# Reshaping a minibinder against a Veillonellaceae phosphoesterase

The surface we are looking at belongs to a phosphoesterase from a Veillonellaceae bacterium. It consists of a helix with exposed aromatic and charged side chains and, beside it, a loop bearing arginine, tyrosine and histidine. A 66-residue minibinder covers this patch with its second and third helices. Every structure and every conclusion about binding here comes from computation, not measurement.

Target sequence: MKIGVISDTHGNMTAIKKAAEAAGAVDLWLHCGDYSWDSDYLKRLTGVQVIAAKGNCDGGAPTKLDEFLNLEGLSIWLTHGHRYHVNQGLAELRFWARQYEAAIVVFGHTHIPELIKDAESLLFNPGSASLPSNNQKPTFGIITIDGDNISACQIELL

Starting binder: MNVEELRKVKEAQIEFVRAEKENLSRKEILEIIMDVRDEVMSEIVNDPELFRTYLEILEEVMKELQ

Modelled complex:
């Protein structure tokens, strides 16, 4: 199963289009929020289901702060991350990942790509497709689940 | 909010878990703990020492749920 992961698109339709083209065929898109509404464009563009979390800028959106998914038998927690104060570090995110027994935590908000492997969880931030932090390039992510094998990477948008 | 108030929150949450862990699902208990957490965090998030203290409290509360 190949999963596209994008976050913090902030209305940049060109960035969304570039990410969709670079990802190629995927089975599912995850959008970590800011703006949740950008998922509608991504779905229209690709014809692929998009599950989106509510970001800190998405107060009026019908999306949820947290989405709990089961994909190929793996528990996945999708969240923007602002509820868990990820700009101040990942301690609370890790705490709740343990309580939710998440195999994969997909989050955004920091605009910084991160890939962290814990003993029981993979923590994945695709970065921002629109507004990267720290002079970094815009990015999105790909997660691949193949039986017991989980791989994840961030991809620069050029 | 201060450390003494956080200690009272810890005691109340532990008492809640002990009273309800046979009556409510783990998901239901976590939702209620999350509601209390949202209220506490709104008052302490900008104080690194209280923020860290509250995460330690949550670890102790979760031991009661295991």
């Amino acid at each position: 199963m190949k999963i596209g992961v994008i976050s913090d698109t902030h209305g940049n339709m060109t960035a969304i289009k570039k990410a969709a083209e670079a990802a190629g065929a995927v089975d599912l898109w995850l959008h970590c929020g800011d703006y949740s509404w950008d998922s509608d464009y991504l779905k229209r563009l690709t014809g692929v289901q998009v599950i989106a979390a509510k970001g800190n800028c998405d107060g009026g959106a019908p999306t949820k702060l947290d989405e709990f998914l089961n994909l190929e038998g793996l528990s996945i927690w999708l969240t923007h991350g602002h509820r868990y104060h990820v700009n101040q570090g990942l301690a609370e995110l890790r705490f709740w990942a343990r309580q939710y027994e998440a195999a994969i935590v997909v989050f955004g908000h920091t605009h910084i790509p991160e890939l962290i492997k814990d003993a029981e969880s993979l923590l994945f931030n695709p970065g921002s497709a629109s507004l990267p932090s720290n002079n970094q390039k815009p990015t999105f992510g790909i997660i691949t689940i193949d039986g017991d094998n989980i791989s994840a990477c961030q991809i620069e948008l050029l | 909010m201060n450390v003494e108030e956080l200690r009272k929150v810890k005691e109340a949450q532990i008492e809640f878990v002990r009273a309800e862990k046979e009556n409510l699902s783990r998901k239901e208990i976590l939702e209620i703990i999350m509601d209390v957490r949202d209220e506490v965090m709104s008052e302490i998030v900008n104080d690194p020492e209280l923020f860290r203290t509250y995460l330690e409290i949550l670890e102790e509360v979760m031991k009661e749920l295991q």

We compare each mutant with the best design so far, beginning with this starting binder. Substitutions are always in the binder.

## 1. L30Y+R37V+D38I

We begin in helix 2. L30 rests against the target's Q99 and Y100, R37 bonds to the target's E92 and R83 backbone, and D38 forms a salt bridge with R83.

Predicted affinity falls, and we keep the starting design. The mutant cannot be placed reliably on the target. Lost salt bridges or a crowded tyrosine could be responsible, but we cannot separate them.

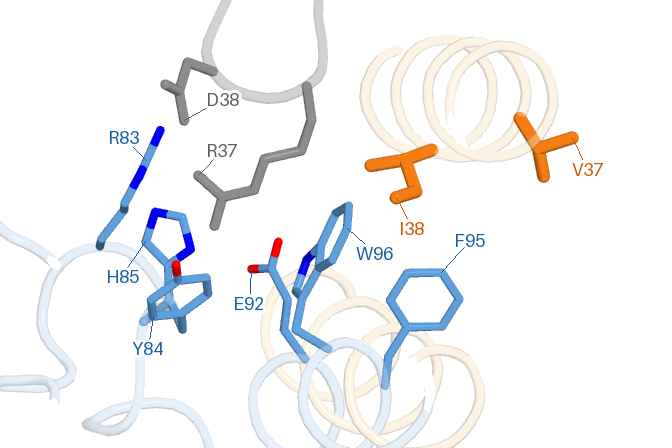
R37V and D38I, laid onto the earlier pose near target R83, E92 and W96, with old side chains gray, new ones orange and target residues blue. Dashes in these pictures mark polar contacts in a single prediction; the text goes by what most predictions agree on, which may be fewer bonds.

## 2. M41E

M41, in helix 2, leans on the target's H85. With glutamate here, predicted affinity is essentially unchanged, so methionine stays.

E41 keeps that contact and adds a hydrogen bond to the histidine, while the binder's V45 loses touch with it. The gain and loss may cancel.

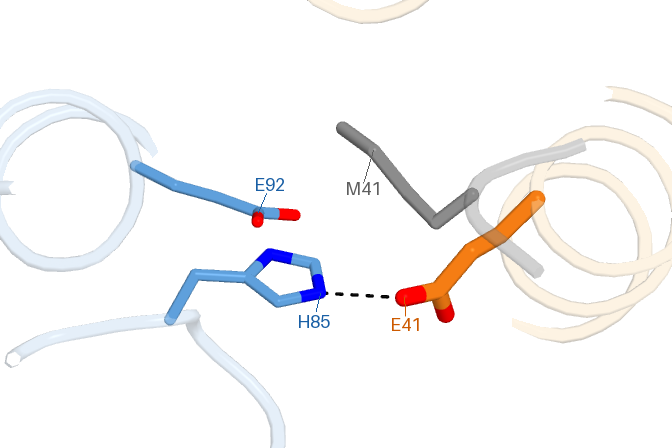
M41E with target H85 and E92.

## 3. M34R+V45I

M34, in helix 2, lies against the target's R83, Y84 and W96. V45, in the following loop, touches the target's H85.

The pair is computed to be favorable, and we carry both forward. R34 retains methionine's contacts while adding a salt bridge to the target's D66 and a hydrogen bond to Y100. I45 reaches the target's Q88 as well as H85, and the binder's D35 now pairs with R83. Arginine plausibly fits because its stem can pack while its tip makes polar bonds, though this mutant cannot divide the credit.

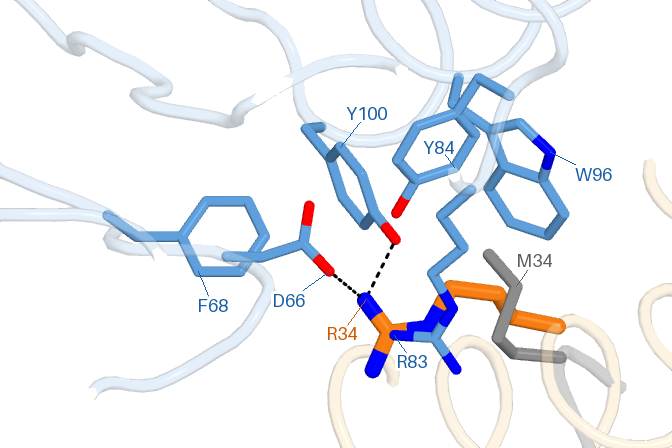
M34R with target D66, R83, Y84, W96 and Y100.

## 4. F51R

In the best design so far, F51 of helix 3 sits against the target's E92. Arginine in its place makes predicted affinity fall sharply, and we leave it out.

No dependable binding arrangement emerges, so there are no new contacts to explain the drop.

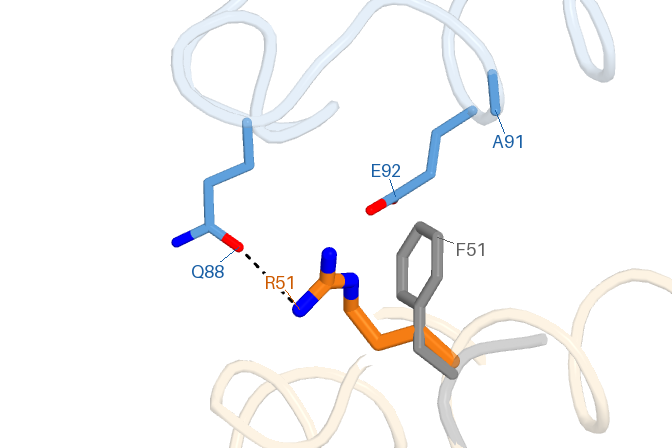
F51R with target Q88, A91 and E92.

## 5. K27F

K27, in helix 2, has no lasting contact with the target. Replacing it with phenylalanine is expected to enhance affinity, and this becomes the best design so far.

The ring settles against the target's F68 and Y100. It probably extends the buried surface onto an aromatic patch that lysine left unused.

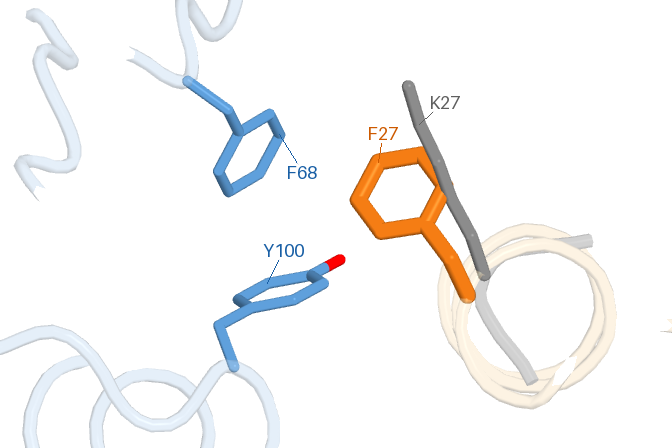
K27F with target F68 and Y100.

## 6. F51R

With F27 in place, we again exchange F51, which touches the target's E92, for arginine. The substitution is computed to be unfavorable, and F51 remains.

This time we can see R51 lying against the target's Q88 and hydrogen bonding to it. In this background, that apparently does not make up for losing the ring.

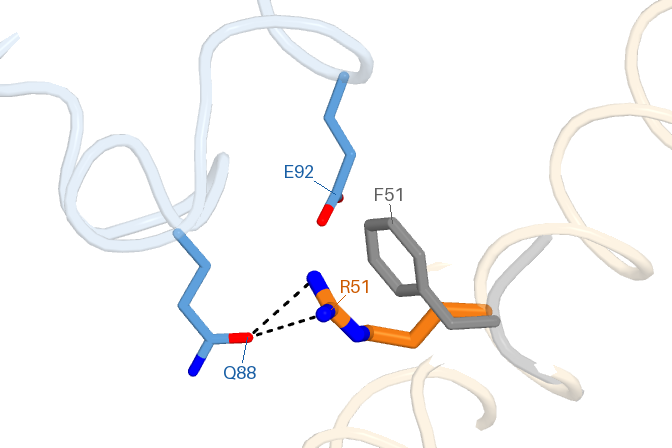
F51R with target Q88 and E92.

## 7. D38S+I45V

D38 in helix 2 forms a salt bridge with the target's R83, and I45 in the loop touches the target's H85 and Q88. Shortening both is expected to reduce affinity, so we keep neither.

S38 only grazes R83, whereas V45 still reaches both its partners. The missing salt bridge is the likelier cause, although the two changes are not tested separately.

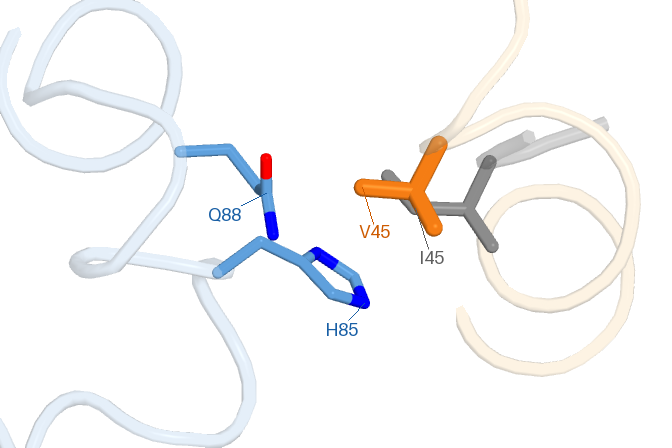
I45V with target H85 and Q88.

## 8. L58Y

L58, in helix 3, rests on the target's F95. When it becomes tyrosine, predicted affinity falls steeply, and we stay with leucine.

Y58 touches both F95 and W96, so a wider reach is no guarantee of improvement. The ring may be too bulky here, or its hydroxyl poorly accommodated.

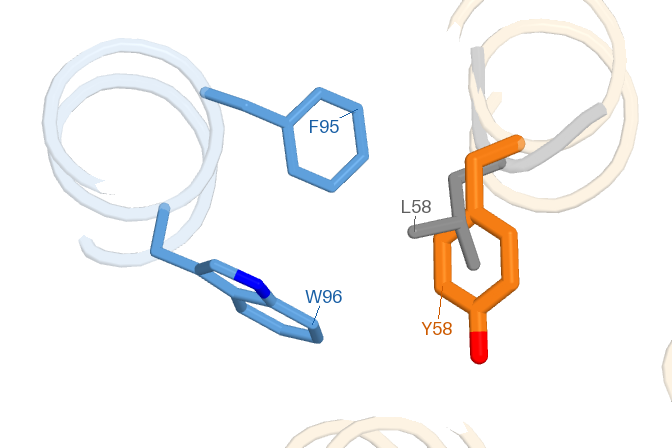
L58Y with target F95 and W96.

## 9. R34M

Now we restore methionine at position 34 in helix 2. R34 bridges to the target's D66, hydrogen bonds to Y84 and Y100, and lies along R83, Y84 and W96.

The reversal is computed to be unfavorable, so R34 stays. Methionine preserves the packing but none of the polar bonds, and the salt bridge from binder D35 to target R83 also disappears. This isolates the arginine's contribution and suggests that its bonds outweigh any repulsion from nearby R83.

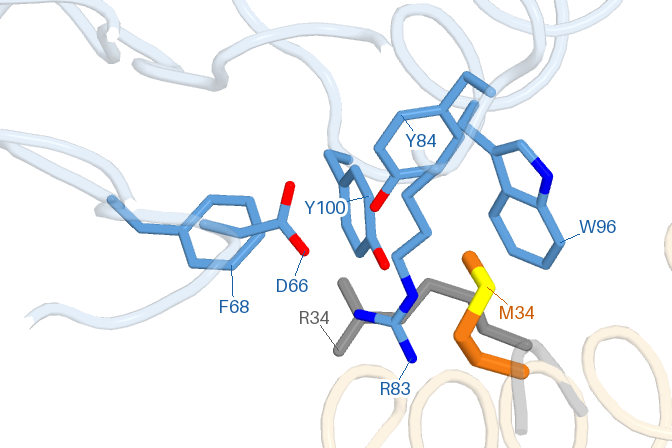
R34M with target D66, R83, Y84, W96 and Y100.

## 10. A19E+S42D+L55I

Neither A19 in helix 1 nor S42 in helix 2 holds a contact with the target, and L55 in helix 3 just brushes the target's A91 and E92.

Together the substitutions lower predicted affinity, and we drop them. None of the new side chains engages the target consistently, so the contacts say little about why.

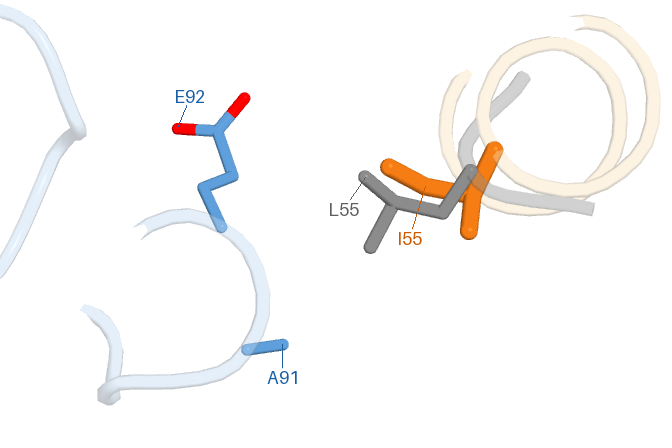
L55I with target A91 and E92.

## 11. F27L

F27, in helix 2, lies against the target's F68 and Y100. Leucine here is expected to reduce affinity, and phenylalanine is retained.

L27 loses F68 and scarcely meets Y100. Being hydrophobic seems insufficient without the reach to span both rings.

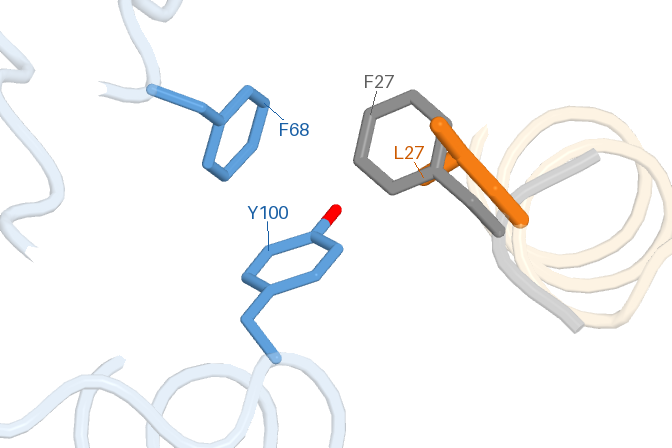
F27L with target F68 and Y100.

## 12. R26K+R37V+I57L

In helix 2, R26 hydrogen bonds to the backbone of the target's Q99. R37 bridges to the target's E92, touches Y84 and bonds to the backbone of R83, close to that residue's positive charge. I57, in helix 3, makes no regular target contact.

Predicted affinity rises, and all three go forward. K26 forms a salt bridge with the target's E101, V37 nestles against W96, and L57 stays off the interface. The binder's L55 also settles onto A91 and F95. Trading a crowded positive charge for nonpolar packing may help, but no single substitution can claim the gain. R37V was also part of mutant 1, with different companions and a different result.

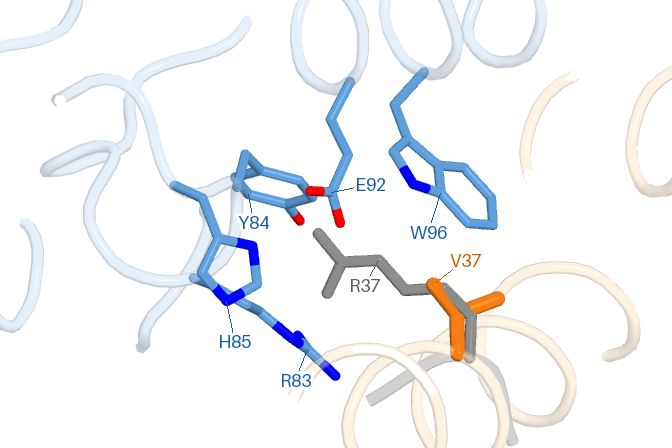
R37V with target R83, Y84, E92 and W96.

## 13. R34Q+F51W

R34 in helix 2 ties together the target's D66, R83, Y84, W96 and Y100, while F51 in helix 3 touches the target's E92. The pair is computed to be strongly unfavorable and is set aside.

Q34 still hydrogen bonds to both tyrosines but cannot form the salt bridge with D66, and W51 meets A91 instead of E92. The lost charge fits what we saw with methionine, though tryptophan's bulk may contribute too.

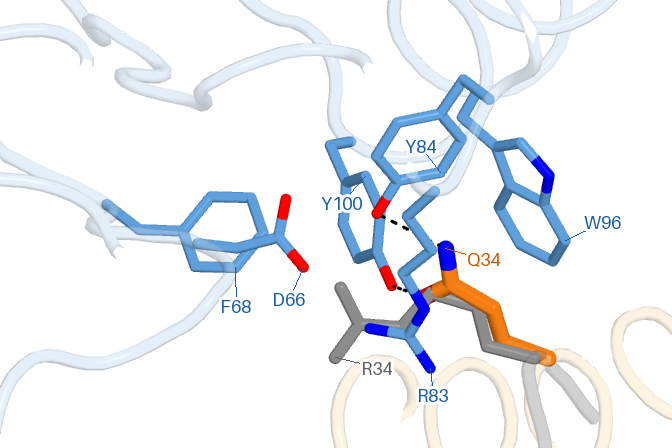
R34Q with target D66, R83, Y84, W96 and Y100.

## 14. V40P

V40 lies in helix 2 without a persistent target contact. With proline, predicted affinity falls, so valine stays.

P40 does not engage the target either, yet binder D35 loses its salt bridge to R83 and V37 leaves W96. Proline lacks the backbone hydrogen that a helix needs, and it probably distorts this one. A new bond from binder Y54 to target E92 does not appear to compensate.

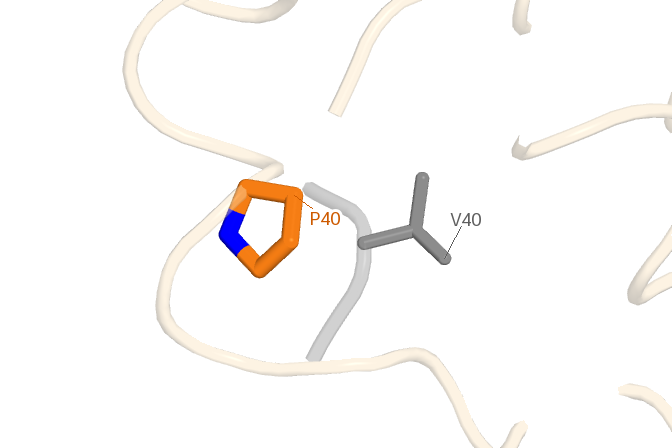
V40P, with the old binder laid onto the new pose and no target residue near enough to draw.

## 15. D35G

D35, in helix 2, pairs with the target's R83. Glycine is expected to reduce affinity, and we keep the aspartate.

G35 has no side chain to reach the target. The lost salt bridge is a likely cause, perhaps along with glycine's tendency to loosen helices.

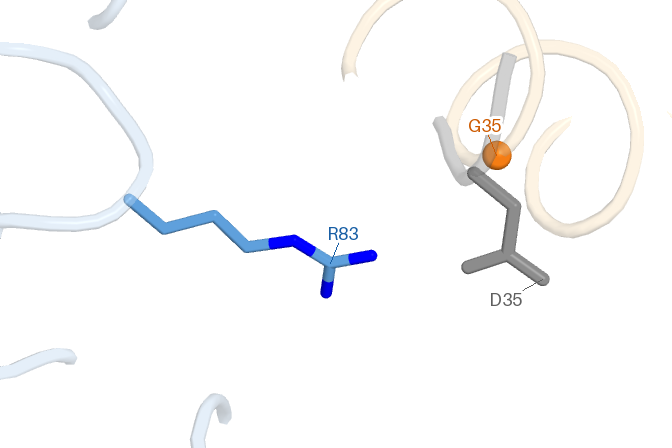
D35G with target R83.

## 16. V37T

V37, in helix 2, sits against the target's W96. Threonine leaves predicted affinity about level, and we continue with valine.

T37 makes only glancing contact with E92 and W96. Its similar size and branching may be why the exchange matters so little.

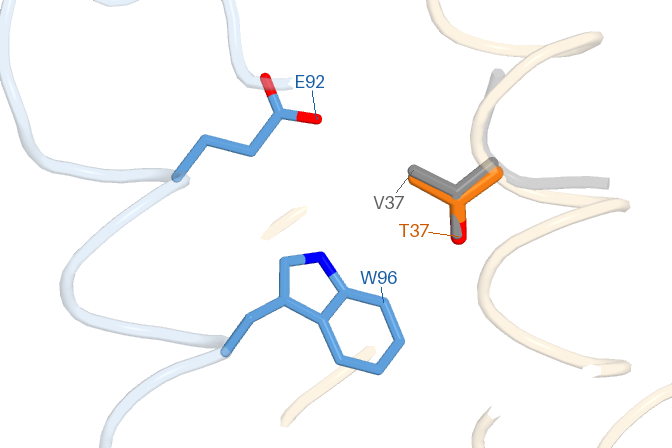
V37T with target E92 and W96.

## 17. F51R

F51 in helix 3 still touches the target's E92, and we try arginine in a binder that now carries R26K+R37V+I57L. Predicted affinity rises, making this the best design so far.

R51 lies against the target's Q88. The binder's S42 gains a hydrogen bond to H85, while M41 loses its contact there. Since R51 also reached Q88 in mutant 6, that contact alone cannot explain the reversal. One possibility is that removing R37 makes another positive charge easier to accommodate in this region.

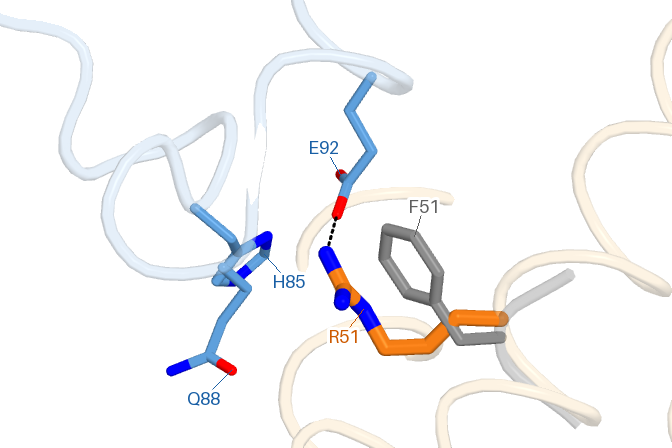
F51R with target H85, Q88 and E92.

## 18. F27M

We return to F27 in helix 2, resting on the target's F68 and Y100. Methionine is computed to be roughly neutral, and F27 stays.

M27 reaches both rings, which leucine did not. That suggests reach matters more here than aromaticity.

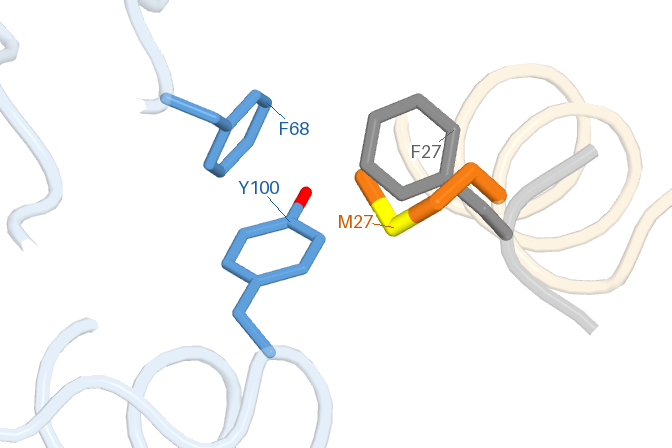
F27M with target F68 and Y100.

## What this target wants

The best design overall is mutant 17, carrying R26K+K27F+M34R+R37V+V45I+F51R+I57L. Its predicted affinity is far above that of the start, and its interface is modelled with confidence.

Final binder: MNVEELRKVKEAQIEFVRAEKENLSKFEILEIIRDVVDEVMSEIINDPELRRTYLELLEEVMKELQ

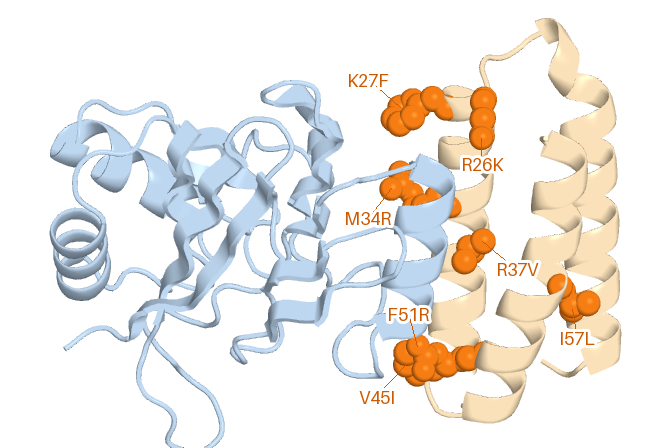
The whole final complex, with the target pale blue, the binder pale orange and side chains that differ from the start as orange spheres.

The predictions favor a nonpolar center, with binder L30, I33, V37, L55, L58 and M62 covering the target's F95 and W96. Position 37 tolerates threonine as well as valine. At one edge, position 27 does best with a side chain that spans the target's F68 and Y100, such as phenylalanine or methionine.

Around that center, the predictions favor matched charges. Arginine at 34 reaches the target's D66 while lying along Y84 and W96, and aspartates at 35 and 38 meet the target's R83. Binder E59 pairs with the target's R98, though it was never varied. Near the target's H85 and Q88, the final design uses S42, I45 and R51, with that arginine favored only once R26K+R37V+I57L is present.

The computed results argue against tyrosine at 58, leucine at 27, an uncharged residue at 34, stripping the acids that face R83, and putting proline or glycine at the helix 2 positions tried. They also favor judging each substitution in the binder that will carry it.